Designing a minibinder against a winged helix DNA-binding protein

The target is a winged helix DNA-binding protein from Actinomycetota.

Target sequence: MSDADRHPLADLDETVHQRARLGILAVLVEHEEADFTRLKRALGLTDGNLGRHLEVLVDAGHVELRKGSDGRRARTWARITPQGERALAAEVDLLRRLLRLSDPPRPAEPSHTRGEHR

Starting binder sequence: DDDFEFTARIWNFALSRWRRARAAGSARSLRDFRRSFRRTIRRLRRSGSSRRRRRAAFILEVFLLLSAA

Computed backbone of the complex, before any changes:
């Protein structure tokens, strides 16, 4: 059995590969930081669901929480860490390759871990 | 805050489209959804694209990946 035929899903990061957690990380990569209420509304989550997913991401070191941002109101802010950014990028690259396996192959483009634009 | 609201609109639009394609319940509707999103992502990422377009492409790509899982 050749390892070259290994199923791409075997490398998925279960901490990142979850709908709500992917959404949290994707929003935070764009904005670096967002407060709890904005994340909840943007992603259509309940307080409990968002809180639980943030806990998982904090425990994994992908997100940091802080409180009391500008002194206007007590708020909880979430920020993506460099480790979280790398974990999201790795997940996106892996799934990107999975989707390309569904398309006819192009002989001019080798597959890599690079998922960057051209 | 307009930038965050833009991101939320992109995410919610993608979610609505995905839910509709999934509710149709056919492999064709999901394939059409994925094909359409892939095409849009490529267009948004063309050379010289704005920061806002690249961010929208990323959000749509995350959603496309969710539909594969």
């Amino acid at each position: 059995m050749s390892d070259a035929d290994r199923h791409p899903l075997a490398d998925l990061d279960e901490t990142v590969h979850q709908r709500a957690r992917l959404g949290i990380l994707a929003v935070l990569v764009e904005h670096e930081e967002a407060d709890f209420t904005r994340l909840k509304r943007a992603l259509g989550l309940t307080d409990g669901n968002l809180g639980r997913h943030l806990e998982v991401l904090v425990d994994a070191g992908h997100v940091e929480l802080r409180k009391g941002s500008d002194g206007r109101r007590a708020r909880t802010w979430a920020r993506i860490t460099p480790q979280g950014e790398r974990a999201l990028a790795a997940e996106v690259d892996l799934l990107r390759r999975l989707l390309r396996l569904s398309d006819p192959p192009r002989p001019a483009e080798p597959s890599h871990t690079r998922g960057e634009h051209r | 805050d307009d930038d965050f609201e833009f991101t939320a609109r992109i995410w919610n639009f993608a979610l609505s489209r995905w839910r509709r394609a999934r509710a149709a319940g056919s492999a064709r509707s999901l394939r059409d959804f994925r094909r359409s999103f892939r095409r849009t992502i490529r267009r948004l990422r063309r050379s010289g694209s704005s920061r806002r377009r690249r961010r929208a492409a990323f959000i749509l790509e995350v959603f496309l990946l969710l539909s594969a899982a």

All structures and binding effects here are computed predictions, and experiments might show something different.

1. The binder mutation Trp18→Glu leaves predicted affinity about level with the starting design, our first baseline. In helix 1, the tryptophan rests against the target's Arg19, whereas glutamate forms a salt bridge with it. The binder's Trp11 and Phe63 also come against that arginine, and its Leu66 reaches the target's His17. A complementary charge pair looks attractive, but these contacts bring no net gain, and the baseline keeps Trp18.

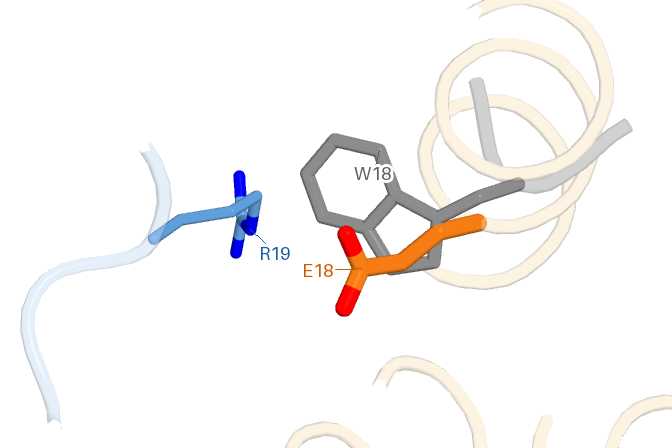
Trp18→Glu beside the target's Arg19, with the old side chain in gray, the new one in orange and the target residue in blue. Here and below, any dashes link polar atoms that lie close in one sampled model; the description keeps to bonds found in a majority of the models.

2. Trp18→Leu, at the same binder position, is computed to be neutral. The smaller leucine gives up the contact with the target's Arg19 and finds no lasting partner in its place. Since tryptophan, glutamate and leucine fare alike, we can infer that this position contributes little to the interface. The baseline is unchanged.

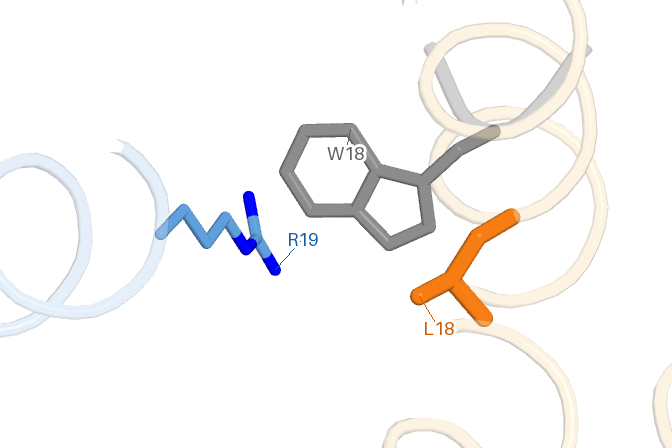
Trp18→Leu, shown with the target's Arg19.

3. With Arg55→Met in the binder's helix 3, predicted affinity holds roughly steady. Arginine lies against the target's Glu30, forms a salt bridge with it and hydrogen-bonds to its backbone. Methionine keeps only the packing. Elsewhere, the binder's Leu15 meets the target's Arg19, and the binder's own Arg19 moves near that like charge. The polar bonds to Glu30 seem dispensable when a long neutral side chain takes over, but Arg55 stays.

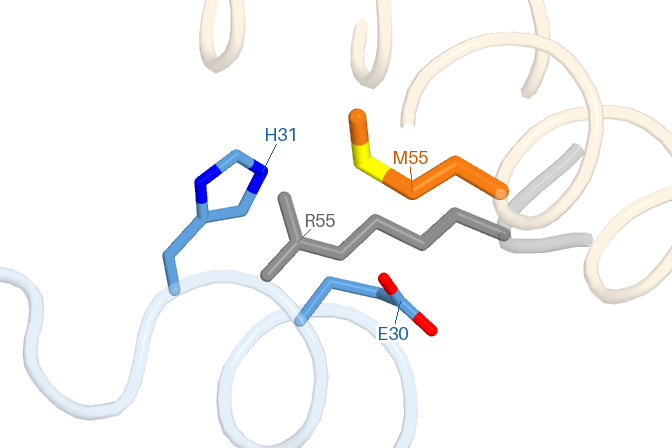
Arg55→Met near Glu30 and His31 of the target.

4. The candidate carrying Phe58→Met, also in helix 3, comes out behind in the prediction. Phenylalanine sits against the target's Ala26, whose small side chain can leave room for a broad ring. The methionine variant cannot be placed reliably on the target, so its contacts are unknown. A flexible chain may cover this surface less well than a rigid ring, and Phe58 is retained.

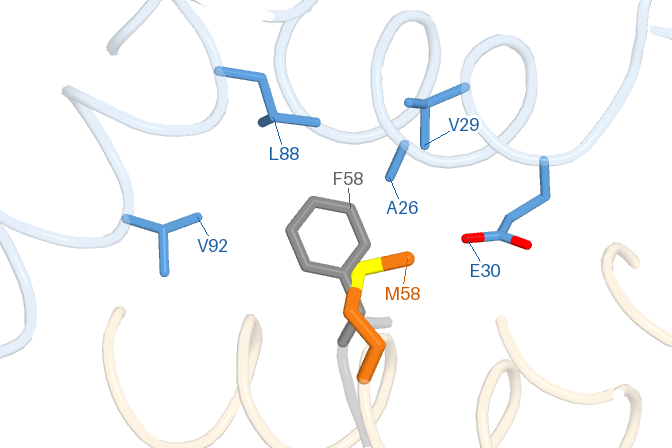
Phe58→Met among the target's Ala26, Val29, Glu30, Leu88 and Val92.

5. Leu65→Phe, further along the binder's helix 3, makes predicted affinity fall sharply. Leucine nestles among the target's Val92, Leu95, Arg96 and Leu99, a largely nonpolar stretch of helix. With phenylalanine, the model finds no convincing arrangement of the complex. Both side chains are hydrophobic, so shape is the likelier problem: a flat ring may not fit where a compact, branched group does. The mutation is dropped.

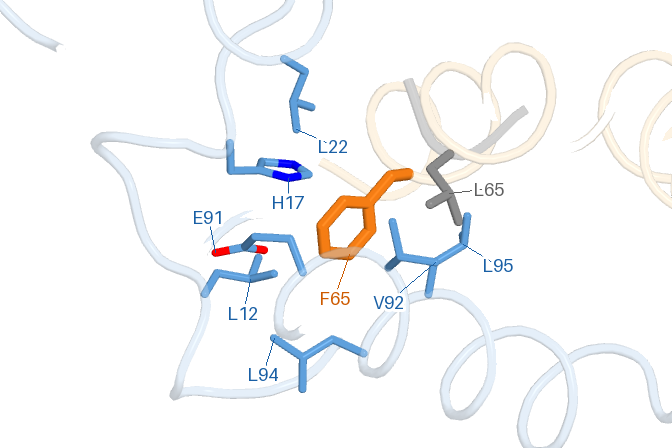
Leu65→Phe with surrounding target residues, including His17, Leu22, Val92 and Leu95.

6. Phe4→Tyr, near the start of the binder's helix 1, is computed to be unfavorable. The phenylalanine ring is surrounded by the target's Val27, His31, Ala34, Arg38 and Ala42. Tyrosine adds only a hydroxyl, yet the binder's placement becomes uncertain. A plausible reading is that this site prefers a wholly nonpolar ring, since burying a hydroxyl without a partner is costly. Phe4 remains.

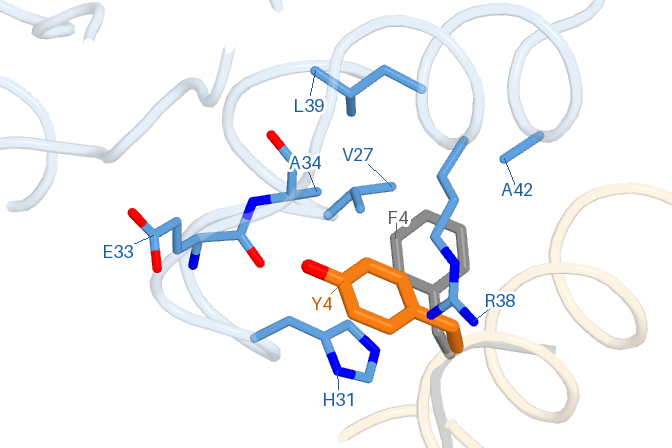
Phe4→Tyr laid onto the baseline's pose, among target residues including Val27, His31, Ala34, Arg38 and Ala42.

7. For Leu65→Tyr in the binder, predicted affinity falls. No trustworthy pose emerges to show what replaces leucine's packing on the target's Val92, Leu95, Arg96 and Leu99. Both aromatic replacements trail leucine, which supports a preference for its aliphatic shape, and Leu65 stays. Tyrosine costs less than phenylalanine despite being larger, a difference the contacts do not explain.

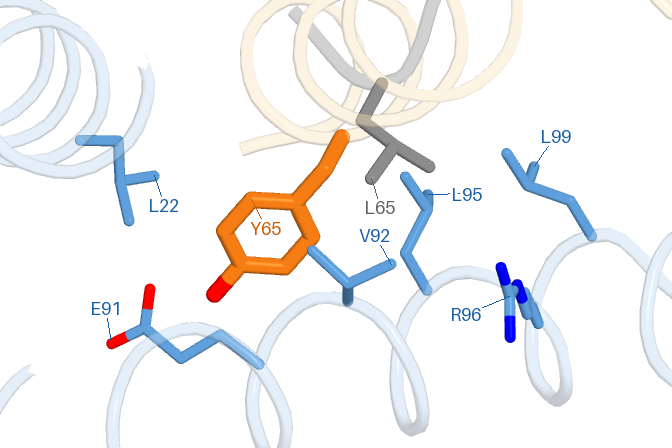
Leu65→Tyr beside the target's Leu22, Glu91, Val92, Leu95, Arg96 and Leu99.

8. Phe4→Ser puts the candidate far behind in the prediction. Serine is small and polar, with little surface to offer the site between the target's Val27 and Ala42 that phenylalanine fills. The resulting complex is too uncertain to read contacts from. The loss exceeds that with tyrosine, suggesting that the ring itself supplies much of this position's value. The baseline stands.

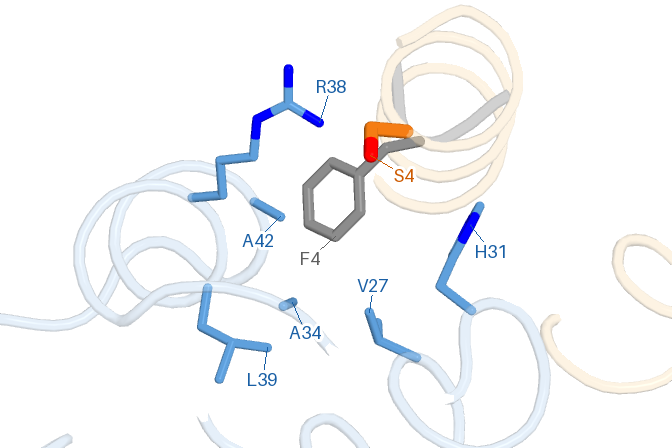
Phe4→Ser superimposed on the baseline's pose, with the target's Val27, His31, Ala34, Arg38, Leu39 and Ala42.

9. Ala8→Ile, one turn along the binder's helix 1 from Phe4, is computed to be unfavorable. Alanine lies against the target's Ala42, a pairing that lets helices approach closely. The isoleucine variant has no well-defined docking. Its bulky, β-branched side chain may hold the helices apart, since extra hydrophobic surface helps only where there is room for it. Ala8 is kept.

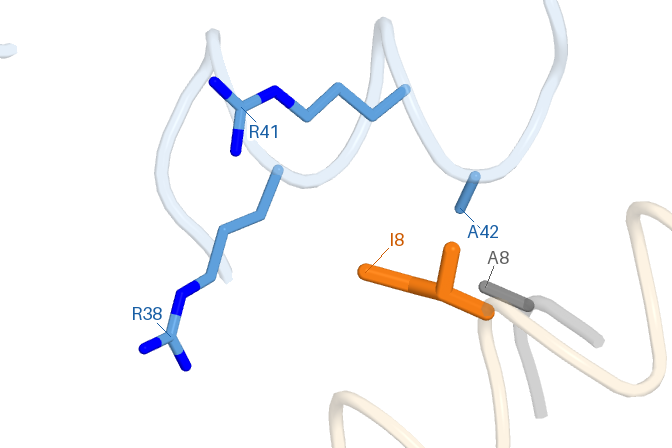
Ala8→Ile next to Arg38, Arg41 and Ala42 of the target.

10. The candidate with Asn12→Gln, another turn along helix 1, comes out ahead in the prediction. Asparagine only grazes the target's Ala42, while glutamine hydrogen-bonds to that residue's backbone. The amide group is the same, but an extra methylene lengthens its reach, which probably accounts for the gain. Backbone carbonyls near the end of a helix often have room for such a donor. Gln12 joins the baseline.

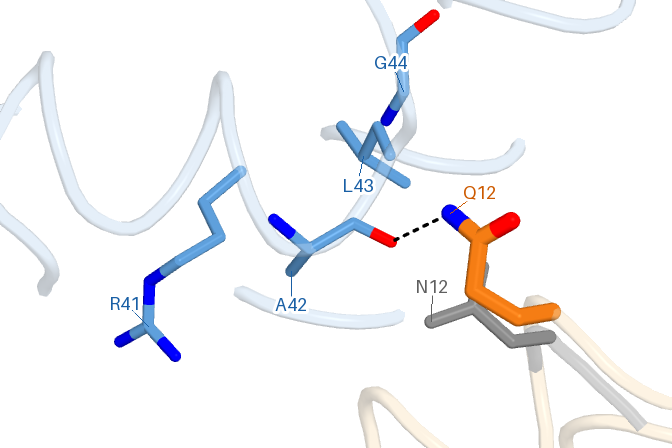
Asn12→Gln with the target's Arg41, Ala42, Leu43 and Gly44.

11. Arg22→Glu, in the binder's helix 1, makes no appreciable difference to predicted affinity. In the starting design this arginine lies near the target's Arg19, so reversing its charge might seem useful. In the current baseline, however, it has no persistent target contact, and glutamate makes none either. A salt bridge appears elsewhere, between the binder's Arg38 and the target's Asp103, without shifting the result. The mutation is not carried forward.

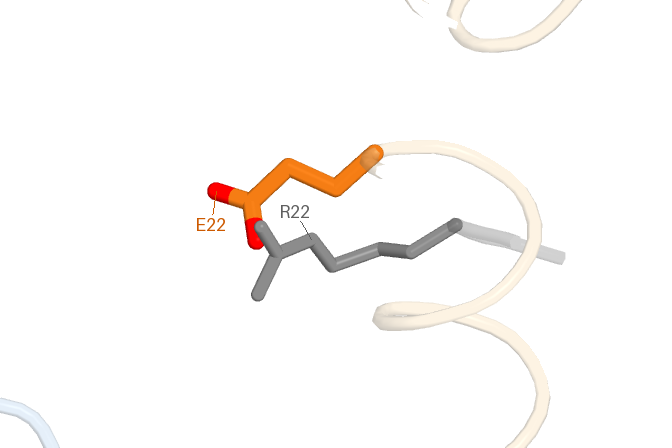
Arg22→Glu, with no target residue near enough to be drawn.

12. Glu61→Asn, in the binder's helix 3, is computed to be strongly unfavorable. Glutamate forms a salt bridge with the target's Arg96. Asparagine is shorter and uncharged, and with it the model cannot settle on a binding mode. Loss of the charge pair is the likely cause, although asparagine's poor helix propensity may add to it. Glu61 stays in the baseline.

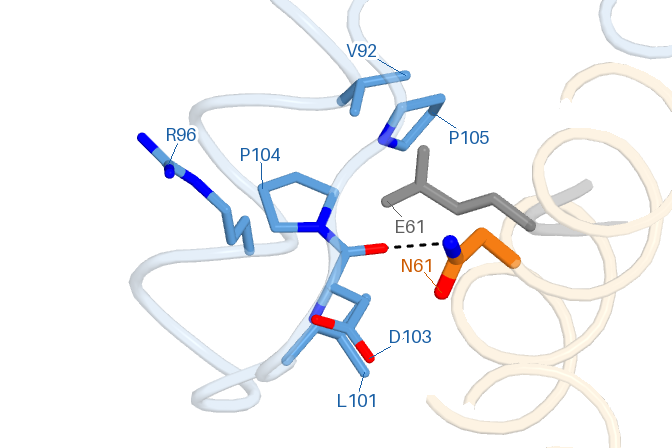
Glu61→Asn with nearby target residues, including Val92, Arg96 and Asp103.

13. With Asp3→Glu, at the start of the binder's helix 1, predicted affinity rises. Either side chain merely brushes the target's His31, and the contact that does appear is far along the chain, between the binder's Leu64 and the target's Leu95. The local contacts therefore do not explain the gain, though glutamate's greater preference for helices could play a part. The baseline now carries Glu3 and Gln12.

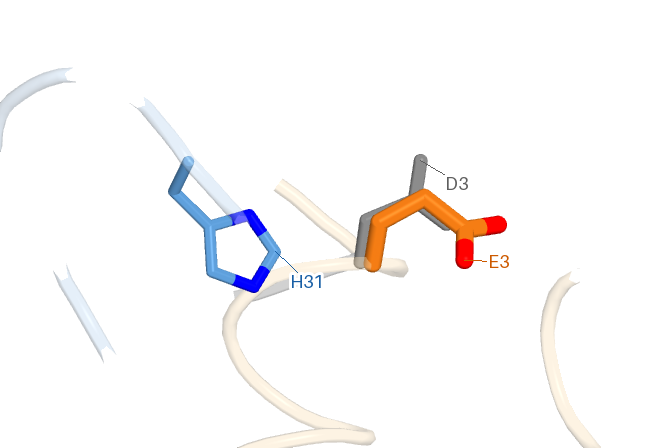
Asp3→Glu beside the target's His31.

14. Phe58→Asp, in helix 3, leaves the candidate a long way behind in the prediction. In this baseline the ring touches the target's Ala26, Glu30 and Leu88, while the aspartate variant yields no dependable structure of the complex. Aspartate removes the nonpolar surface and would put a negative charge near Glu30. Together with the milder loss for methionine, this suggests a need for broad hydrophobic coverage. Phe58 is retained.

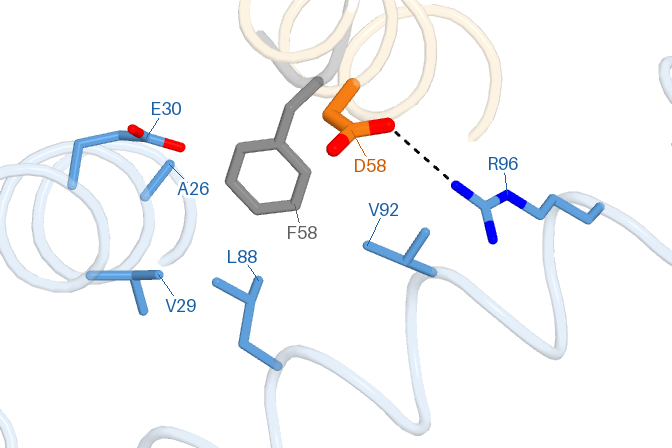
Phe58→Asp among the target's Ala26, Val29, Glu30, Leu88, Val92 and Arg96.

15. Ala68→Leu, at the end of the binder's helix 3, is computed to be favorable. Alanine scarcely reaches the target's Leu9 and Leu98, whereas leucine packs against both and against Leu95. The longer side chain appears to fill a hydrophobic patch that alanine leaves open. At the other end of the chain, the binder's Asp1 also gains a backbone hydrogen bond to the target's Arg38. Leu68 enters the baseline alongside Glu3 and Gln12.

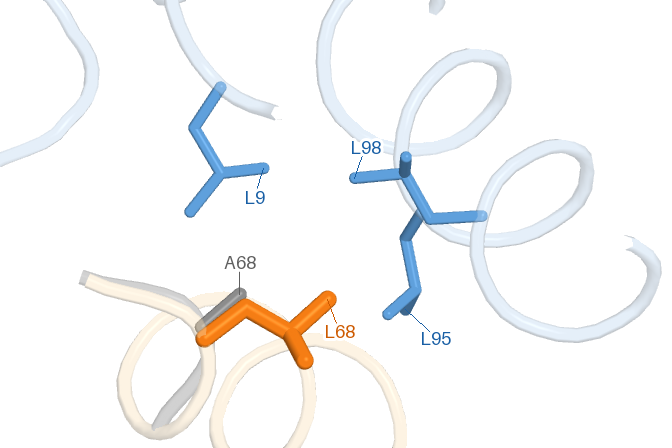
Ala68→Leu with Leu9, Leu95 and Leu98 of the target.

16. For Arg55→Glu in the binder, predicted affinity falls steeply. Arginine contacts the target's Glu30 and His31, with a salt bridge and a backbone hydrogen bond to the former. Glutamate still lies against Glu30, now as a like charge. The binder's Asp1, Phe58 and Leu68 also shift their contacts, with Leu68 losing the target's Leu9. Because methionine gives up the same polar bonds without penalty, repulsion is the more likely cause. The baseline keeps Arg55.

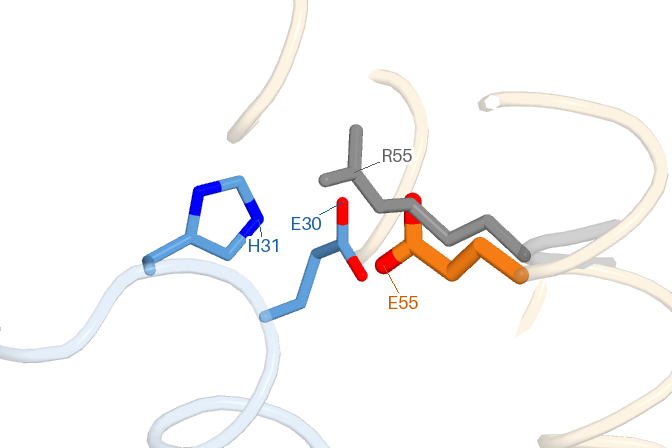
Arg55→Glu near the target's Glu30 and His31.

17. Phe4→Gln, in the binder's helix 1, is computed to be highly unfavorable. The baseline's ring still sits among the target's Val27, His31, Ala34, Arg38 and Ala42, but where the glutamine variant would bind is unclear. Glutamine is longer than serine and also loses heavily, so added reach does not seem to make up for a missing nonpolar ring. The mutation is discarded.

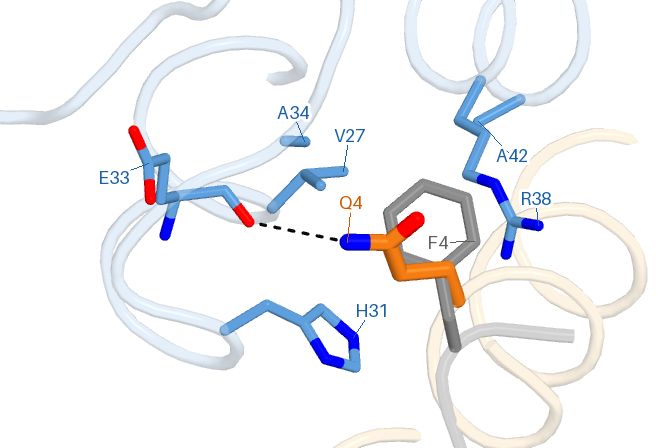
Phe4→Gln among the target's Val27, His31, Glu33, Ala34, Arg38 and Ala42.

18. The candidate with Leu68→Glu comes out far behind in the prediction. Leucine contacts the target's Leu9, Leu95 and Leu98. Of these, glutamate keeps only Leu98, and it picks up Leu99. A carboxylate among leucines has to shed some water with no opposite charge to compensate, which probably explains the loss and fits leucine's advantage over alanine at a hydrophobic site. Leu68 stays.

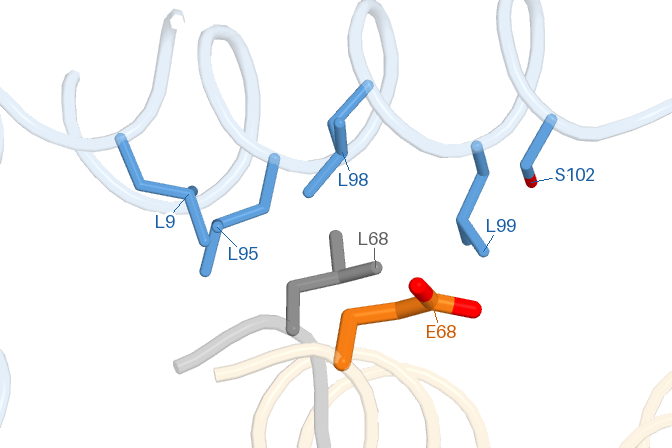
Leu68→Glu with the target's Leu9, Leu95, Leu98, Leu99 and Ser102.

19. With Thr7→Gln in the binder's helix 1, predicted affinity falls by a wide margin. Threonine rests on the target's His31 and hydrogen-bonds to it. Glutamine also bonds to His31, adds a bond to the backbone of the target's Ala26, and touches Val27 and Glu30. Meanwhile, the target's Glu30 loses its backbone hydrogen bond from the binder's Arg55 and its contact with the binder's Phe58, which now meets the target's Val92. The binder's Asp1 also loses its bond to the target's Arg38. The longer side chain may gain its contacts by disturbing its neighbors, and Thr7 is kept.

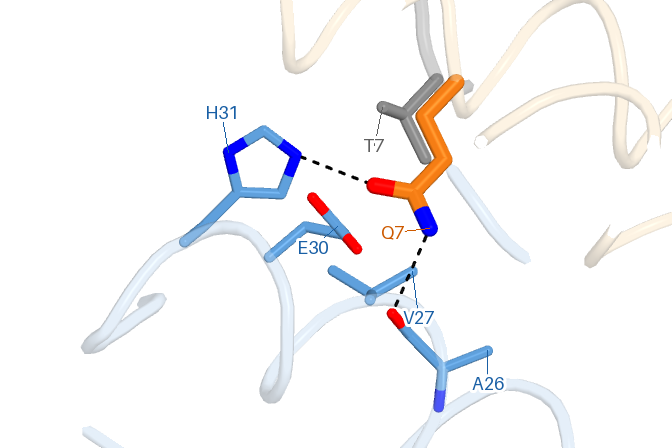
Thr7→Gln beside Ala26, Val27, Glu30 and His31 of the target.

The best design overall combines Asp3→Glu, Asn12→Gln and Ala68→Leu. It comes out far ahead of the starting design in the prediction, and its interface is modelled with confidence.

Final binder sequence: DDEFEFTARIWQFALSRWRRARAAGSARSLRDFRRSFRRTIRRLRRSGSSRRRRRAAFILEVFLLLSLA

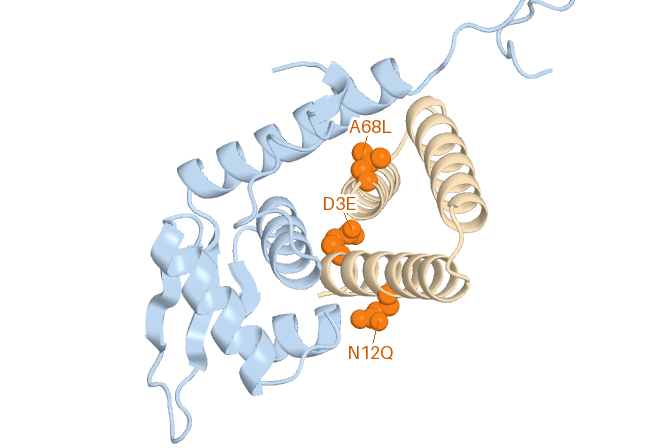
The whole final complex, with the target in pale blue, the binder in pale orange and the side chains that differ from the start as orange spheres.

Against this target, the predictions favor well-fitted hydrophobic side chains on the binder's helices 1 and 3. Phenylalanine is the best residue tried at position 4, in the site lined by the target's Val27, His31, Ala34, Arg38 and Ala42, and at position 58, over the target's Ala26 and Leu88. Leucine is preferred at position 68, against the target's Leu9, Leu95 and Leu98. It is also preferred at position 65, which in the final model has shifted to lie among the target's His17, Leu22, Glu91 and Leu95.

Around these anchors, the predictions favor polar groups of suitable length and charge: glutamate at binder position 61 for the target's Arg96, glutamine at 12 for the backbone of the target's Ala42, and the compact threonine at 7 for the target's His31. Position 55, facing the target's Glu30, accepts arginine or methionine. Glutamate is favored at 3 without a clear structural reason, while the changes tried at 18 and 22 matter little.

The changes to avoid in the binder, according to the predictions, are polar replacements at 4, aromatic rings at 65, loss of the ring at 58 or the glutamate at 61, added bulk at 7 or 8, and negative charge at 55, 58 or 68.